# Substitutions in a minibinder against a Stage 0 sporulation protein A homolog

The target is the Stage 0 sporulation protein A homolog from Eubacteriales.

Target sequence: MNILTWDGLADIDSFHGERVMIIDDNEINLEVMQTIFNDFGLHTDAFVSGQKALESYQNSEPFSYQFILIDLNLYGMDGYDIAKFIRSADRQDSKEIPIYAVTANLLPSAKMKATECEMNGYVDKPVNYAALLEMIHSVLGV

Starting binder sequence: PETFLERLLRLLVRSKNKEVREPLIEIARSFLEEYGYYGVDFSAFESDDADEDTVEEFLSLFQ

Predicted complex (target, then binder):
């Protein structure tokens, strides 16, 4: 255990209602993540279906969603395909929204594929929520 | 200001969904294994809404 580094030893600042999207076909995982994220002040929309997530994105105002987190182990629809659909959308925020993959697979080939799909990075499983919240603060500049 | 563990404790006390309680406790366990324990404020255990079994399971992480 390394107690010389911050992350577990300090307060984590709250967010101020920044809207985020999370996608995972495991309903328990979604509820846990949404519960933690909302407690820290995020406005979290949770989707079990990539199709429903894309519909919500398309119906949202540009720049309303400020961060997207996609579990790559989804039934039916590849999490990489969700990122590609968002990046190809004809709207102002399609290239700007941070999109991160949640995955247990950090092999170089998986990293290469996420880059080809214009994802911004990864979150390793099991999720370290303190580190994830700090990463989101950093990405959003808040 | 609350630490991450103190916020997890508050979530556990407030949670009405028993299916999320065990994952939240496991998140706390993993956090303690990774970062260790520092001066957690346990005042949320005094809430009228606190589920005694959940509080006992959470506190067992510190034994």
């Amino acid at each position: 255990m390394n107690i010389l580094t911050w992350d577990g030893l300090a307060d984590i600042d709250s967010f101020h209602g920044e809207r985020v999207m999370i996608i995972d076909d495991n309903e328990i995982n979604l509820e846990v993540m949404q519960t933690i994220f909302n407690d820290f002040g995020l406005h979290t929309d949770a989707f079990v279906s990539g199709q429903k997530a894309l519909e919500s994105y398309q119906n949202s105002e540009p720049f309303s969603y400020q961060f997207i987190l996609i579990d790559l182990n989804l039934y039916g629809m590849d999490g990489y395909d969700i990122a590609k659909f968002i990046r190809s959308a004809d709207r102002q925020d399609s290239k700007e929204i941070p999109i991160y993959a949640v995955t247990a697979n950090l092999l170089p080939s998986a990293k290469m594929k996420a880059t080809e799909c214009e994802m911004n990075g990864y979150v390793d499983k099991p999720v370290n929520y303190a580190a994830l919240l700090e990463m989101i603060h950093s990405v959003l500049g808040v | 200001p609350e630490t991450f563990l103190e916020r997890l404790l508050r979530l556990l006390v407030r949670s009405k969904n028993k299916e999320v309680r065990e994952p939240l406790i496991e998140i706390a366990r993993s956090f303690l294994e990774e970062y260790g324990y520092y001066g957690v404020d346990f005042s949320a255990f005094e809430s009228d809404d606190a589920d005694e079994d959940t509080v006992e399971e959470f506190l067992s992480l510190f034994q």

All structures and binding outcomes here are computational predictions, and none has been measured.

## Mutant 1

Problem: How do L11Y in the binder's first helix and I27V in its second compare with the starting design, our initial baseline?

Solution: The mutant comes out behind in the prediction. Leu11 originally packs against target Thr35, Ile36 and Asp39, and Ile27 against target Tyr129. Tyrosine may crowd the first site, or valine underfill the second, but the mutant cannot be placed reliably, so the cause is uncertain.

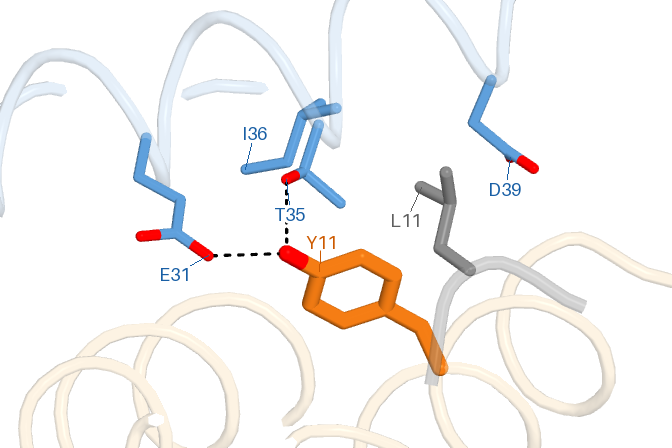
L11Y beside target Glu31, Thr35, Ile36 and Asp39, with the old side chain gray, the new one orange and target residues blue. Here and below, any dashes link polar atoms that lie close in one sampled model; the text goes by what most predictions agree on, which may be fewer bonds.

## Mutant 2

Problem: What does Y35H, in the second helix, do?

Solution: Predicted affinity is much higher, and this becomes the baseline. Tyr35 hydrogen-bonds to target Asn128, whereas His35 rests against target Leu9 in a shifted pose. Binder Tyr37 gains contact with target Leu4, and binder Arg7 replaces Arg10 in a salt bridge to target Asp39. Shedding the larger ring may let the binder settle differently.

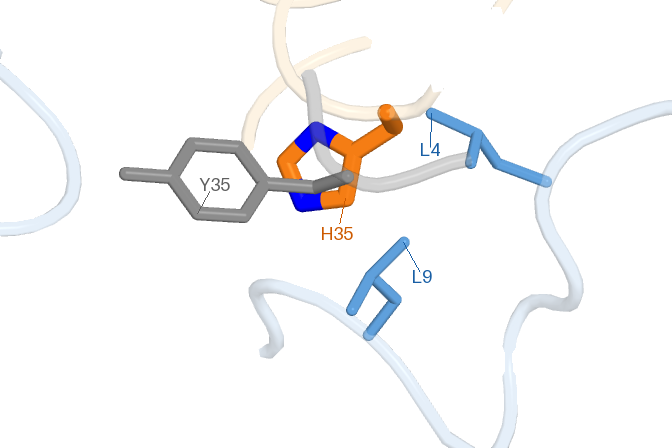
Y35H with target Leu4 and Leu9, the old binder overlaid on the new pose.

## Mutant 3

Problem: How does L11N fare alongside the loop substitution Y38S?

Solution: Predicted affinity is lower. Asn11 hydrogen-bonds to target Asp39 but loses leucine's contact with target Ile36, while binder position 38 has no stable contact before or after. Both replacements of Leu11 suggest that this spot suits a medium-sized nonpolar side chain, though neither is tested alone.

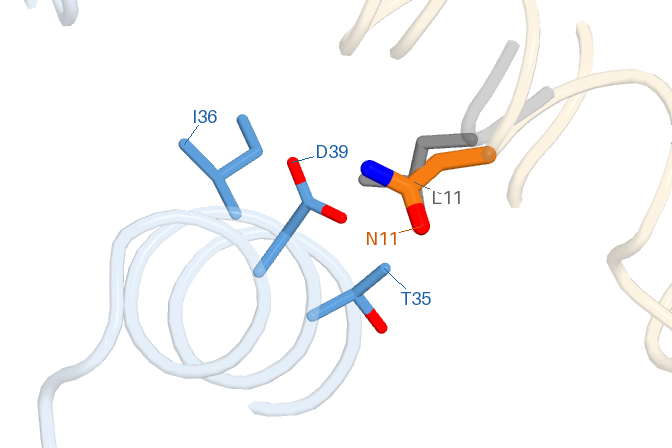
L11N near target Thr35, Ile36 and Asp39.

## Mutant 4

Problem: What follows from R21K and P23S, both in the second helix?

Solution: The pair comes out ahead in the prediction and is carried forward. Binder position 21 makes no lasting target contact either way. Pro23 packs against target Val32, whereas Ser23 only grazes it and Ile28, and binder Asn17 loses its hydrogen bond to target Glu31. These contacts do not explain the gain. Removing proline might relax the helix, but neither substitution is isolated.

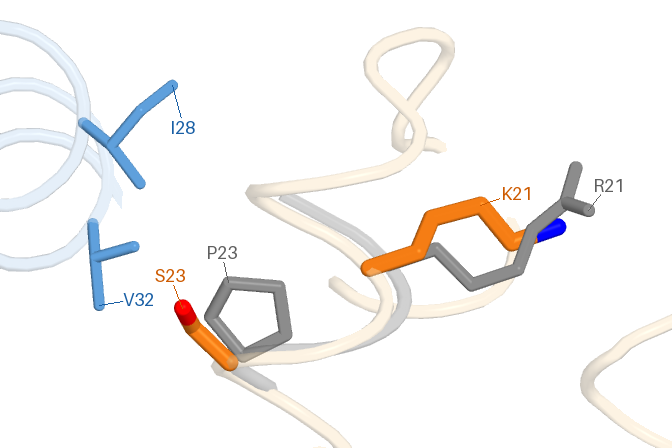
P23S and R21K with target Ile28 and Val32.

## Mutant 5

Problem: What is the effect of S15R, in the loop after the first helix?

Solution: Predicted affinity is essentially unchanged, so the baseline stands. Ser15 has no regular partner on the target, and Arg15 merely brushes target Glu31 and Thr35. Binder Val20 also loses contact with target Val32. A positive charge near a glutamate does not guarantee a salt bridge.

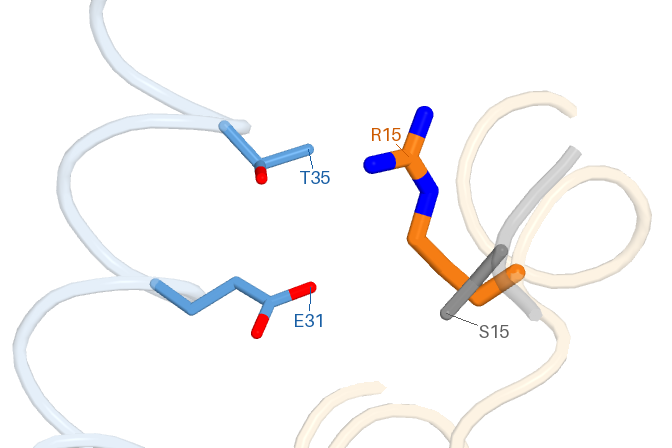
S15R beside target Glu31 and Thr35.

## Mutant 6

Problem: How do the second-helix substitutions E19K and H35N compare with the baseline?

Solution: They come out level in the prediction and are not kept. Lys19 packs against target Ile28 as Glu19 does, despite the reversed charge. Neither His35 nor Asn35 holds a consistent contact in this comparison, which suggests that the earlier gain owes more to removing tyrosine than to histidine itself.

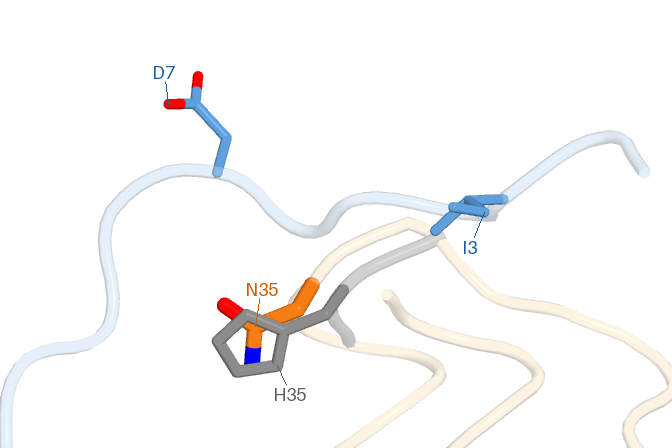
H35N with target Ile3 and Asp7.

## Mutant 7

Problem: What happens with L32K, in the second helix?

Solution: Predicted affinity is much lower. Leu32 only skims target Leu4, and Lys32 makes no persistent contact. Binder Arg10 regains its salt bridge to target Asp39, to no avail. So light a contact hardly explains the drop; leucine may support the binder's own fold or a nonpolar edge where charge is costly.

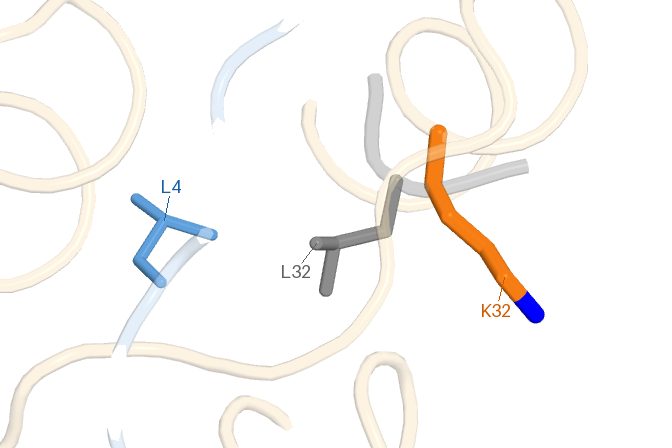
L32K near target Leu4.

## Mutant 8

Problem: Where do T3I, near the binder's N-terminus, and L8F, in the first helix, leave the design?

Solution: It falls far behind in the prediction. Thr3 lightly touches target Trp6 and Ala10, and Ile3 lightly touches target Ala10 and Asp11. Phe8 packs against target Ile36 as Leu8 does, and binder His35 gains a backbone hydrogen bond to target Gly8. The contacts show no clear cause, although both replacements are bulkier and either could crowd its site.

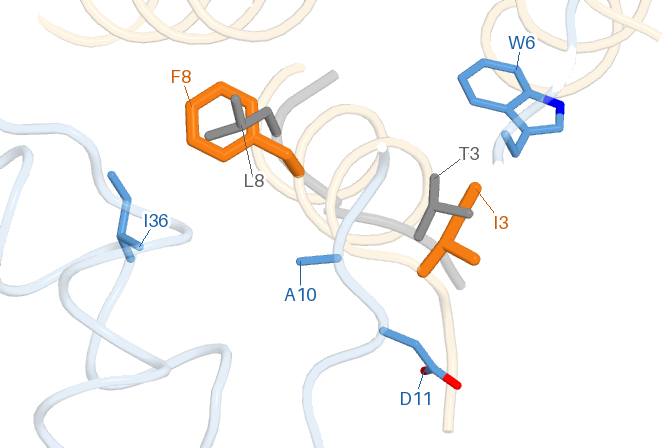
T3I and L8F with target Trp6, Ala10, Asp11 and Ile36.

## Mutant 9

Problem: What comes of E2P, near the N-terminus, with L12A in the first helix?

Solution: Predicted affinity is higher, making this the new baseline. Pro2, like Glu2, just grazes target Asp11, and binder position 12 has no stable contact either way. Elsewhere, binder His35 hydrogen-bonds to the target's Gly8 backbone, while binder Phe62 and Gln63 gain packing against target Leu9 and Ile3, respectively. Removing a negative charge near Asp11 may help, but the credit cannot be divided.

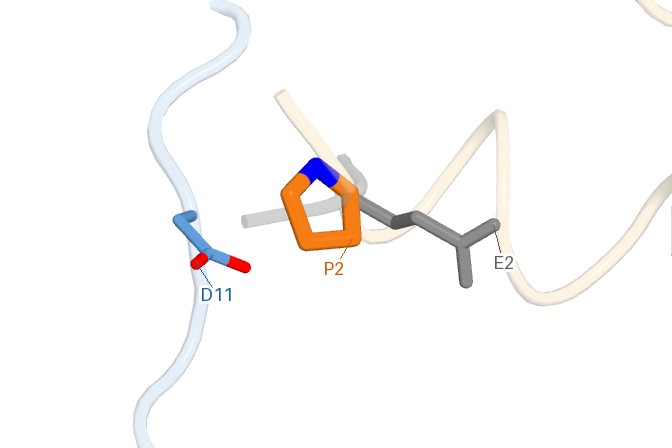
E2P beside target Asp11.

## Mutant 10

Problem: How does the binder respond to the loop substitutions T3S and D49K?

Solution: The prediction shows no real change, and both are set aside. Ser3 keeps threonine's packing against target Trp6, and binder position 49 engages the target with neither charge. Binder Phe62 and Gln63 lose their newly gained packing, apparently at little cost.

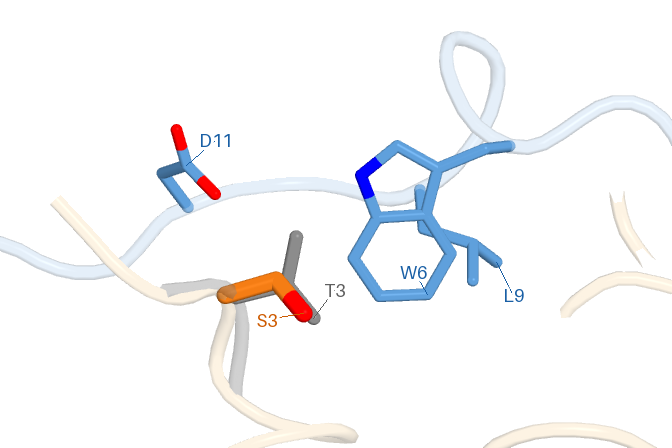
T3S with target Trp6, Leu9 and Asp11.

## Mutant 11

Problem: What does Y37I do in the loop after the second helix?

Solution: Predicted affinity stays about the same, and Tyr37 is retained. The tyrosine packs against target Leu4 and hydrogen-bonds to target Thr5, including its backbone. Ile37 only brushes target Leu4 and Leu9, and binder Phe62 slips off that Leu9. The hydrogen bonds seem dispensable, at least with a nonpolar replacement.

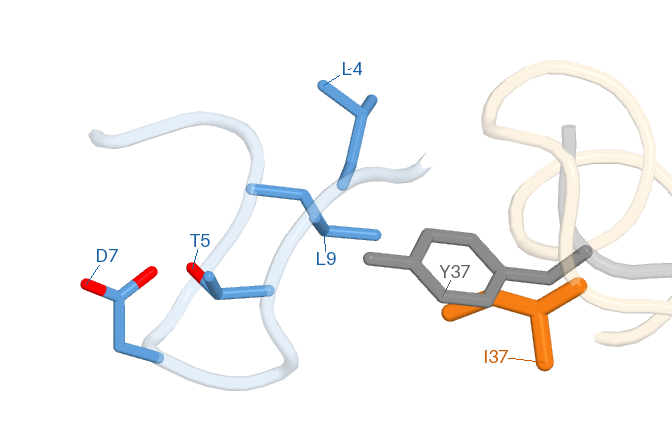
Y37I near target Leu4, Thr5, Asp7 and Leu9.

## Mutant 12

Problem: How does T3S fare by itself?

Solution: It ties with the baseline in the prediction and is not adopted. Ser3 trades threonine's contact with target Trp6 for a glancing one with target Asp11, and binder Phe62 leaves target Leu9. Threonine's extra methyl group appears to contribute little.

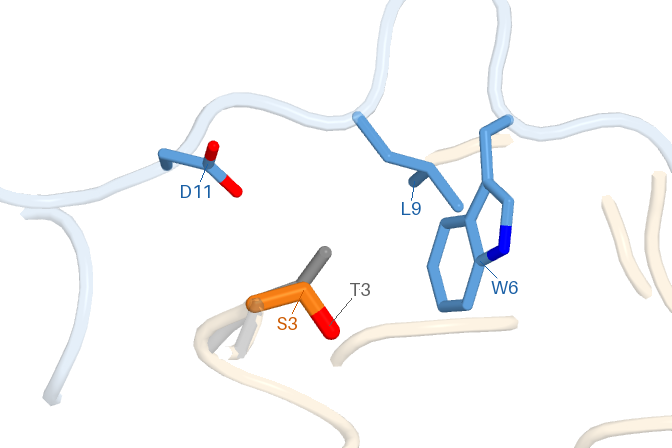
T3S alone, with target Trp6, Leu9 and Asp11.

## Mutant 13

Problem: What results from L8I, in the first helix, combined with S15R?

Solution: Predicted affinity holds level, so the baseline remains. Ile8 preserves leucine's packing against target Ile36, as might be expected from a nonpolar residue of equal size. Arg15 now packs against and hydrogen-bonds to target Thr35, with no net benefit to the pair.

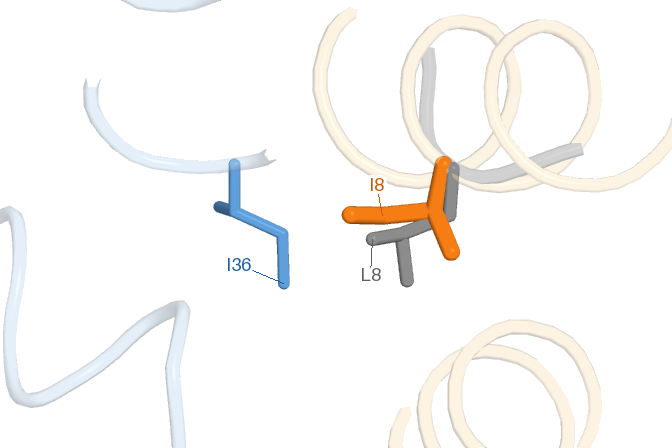
L8I next to target Ile36.

## Mutant 14

Problem: What is the outcome of pairing T3S with the loop substitution D48P?

Solution: The mutant is neither ahead nor behind in the prediction, and is not kept. Ser3 again exchanges target Trp6 for a faint contact with target Asp11, and binder Phe62 loses target Leu9. Neither Asp48 nor Pro48 steadily meets the target, and this loop seems to tolerate the stiffer backbone.

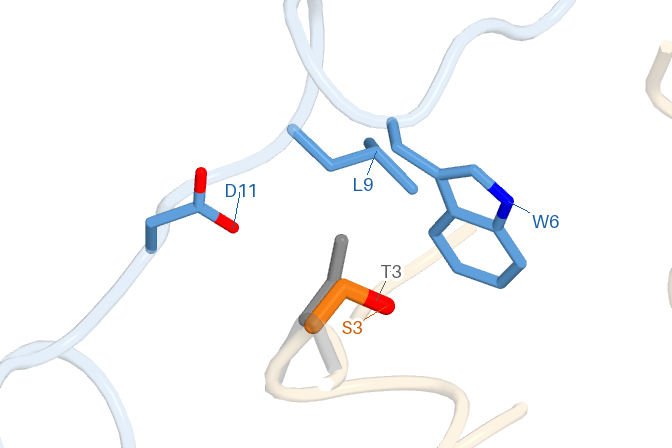
T3S from the paired mutant, with target Trp6, Leu9 and Asp11.

## Mutant 15

Problem: How do F4L, in the first helix, and Y37Q affect the design?

Solution: Predicted affinity drops sharply. Binder Phe4 nestles among target Ile12, Phe40, Tyr129, Ala130 and Leu133, and the smaller leucine no longer reaches Leu133. Gln37 loses tyrosine's contacts with target Leu4 and Thr5. The pose shifts, and binder Phe62 and Gln63 lose contacts with the target's N-terminal loop. Since Y37I is tolerated, an underfilled pocket is a plausible cause, but polar glutamine could also be responsible.

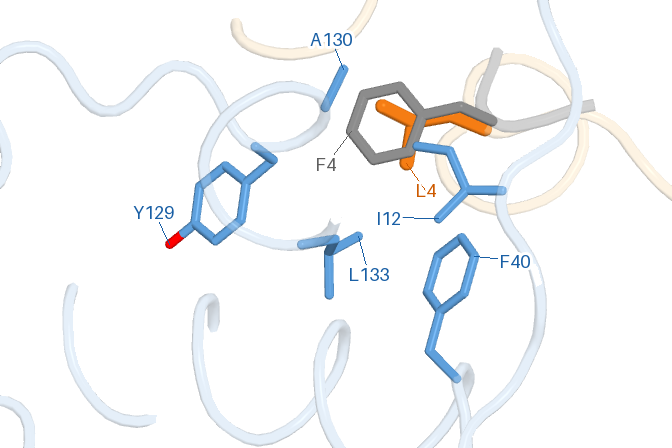
F4L among target Ile12, Phe40, Tyr129, Ala130 and Leu133.

## Mutant 16

Problem: What does F62V, near the binder's C-terminus, change?

Solution: Predicted affinity is much as before, and Phe62 stays. Its ring packs against target Leu4, Trp6 and Leu9, whereas Val62 reaches only Leu4. Binder His35 also loses its contacts with target Gly8 and Leu9. This loop-to-loop packing seems to matter less than its extent suggests.

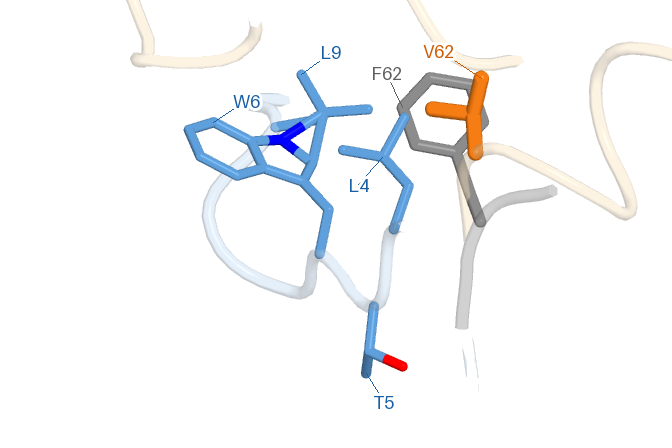
F62V with target Leu4, Thr5, Trp6 and Leu9.

## Mutant 17

Problem: How does E19F, in the second helix, fare with the C-terminal substitution Q63L?

Solution: The two finish even with the baseline in the prediction and are not adopted. Phe19 packs against target Ile28 as Glu19 does. Leu63 keeps glutamine's packing against target Ile3 and its backbone hydrogen bond with target Leu4, a bond that needs no particular side chain.

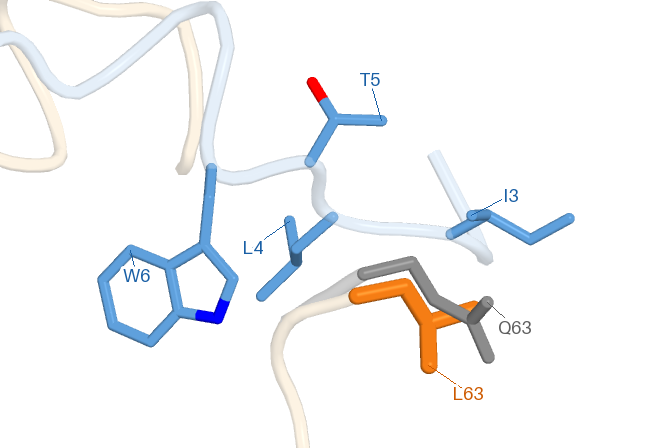
Q63L beside target Ile3, Leu4, Thr5 and Trp6.

## What the predictions favor

The best design is mutant 9, carrying E2P, L12A, R21K, P23S and Y35H. Its interface is confidently modelled, and its predicted affinity is much higher than the starting design's.

Final binder sequence: PPTFLERLLRLAVRSKNKEVKESLIEIARSFLEEHGYYGVDFSAFESDDADEDTVEEFLSLFQ

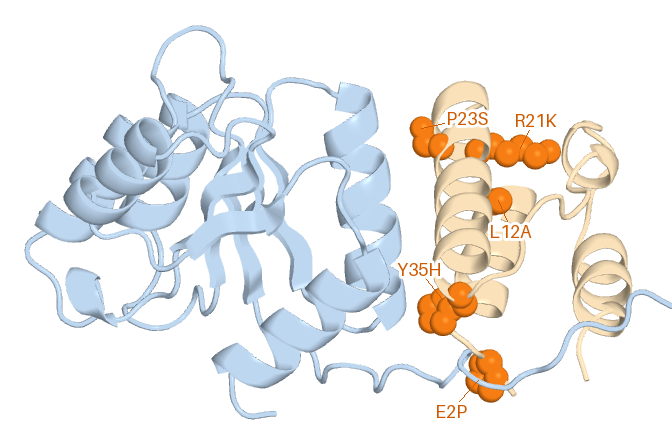
The final complex, with the target pale blue, the binder pale orange and side chains that differ from the start as orange spheres.

The predictions favor a nonpolar core that fits the target's helices closely. Binder Phe4 fills the pocket around target Phe40, Tyr129 and Leu133. Binder Leu8, Leu11 and Leu24 cover target Ile36, with isoleucine also acceptable at position 8. Binder Val20 meets target Val32, and binder Ile27 meets target Tyr129. Alongside them, binder Arg7 forms a salt bridge with target Asp39, although this residue is never varied.

Toward the target's N-terminal loop, the predictions favor leucine at binder position 32, which packs against target Leu9 in the final model, and histidine or perhaps asparagine over tyrosine at 35. Binder positions 15, 19, 62 and 63 tolerate the replacements tried, position 3 accepts serine, and position 37 accepts isoleucine.

The clearest things to avoid are lysine at binder position 32 and a return to tyrosine at 35. Evidence from paired substitutions also argues, less firmly, against a smaller residue at 4, an aromatic ring at 8, tyrosine or asparagine at 11, isoleucine at 3, valine at 27 and glutamine at 37.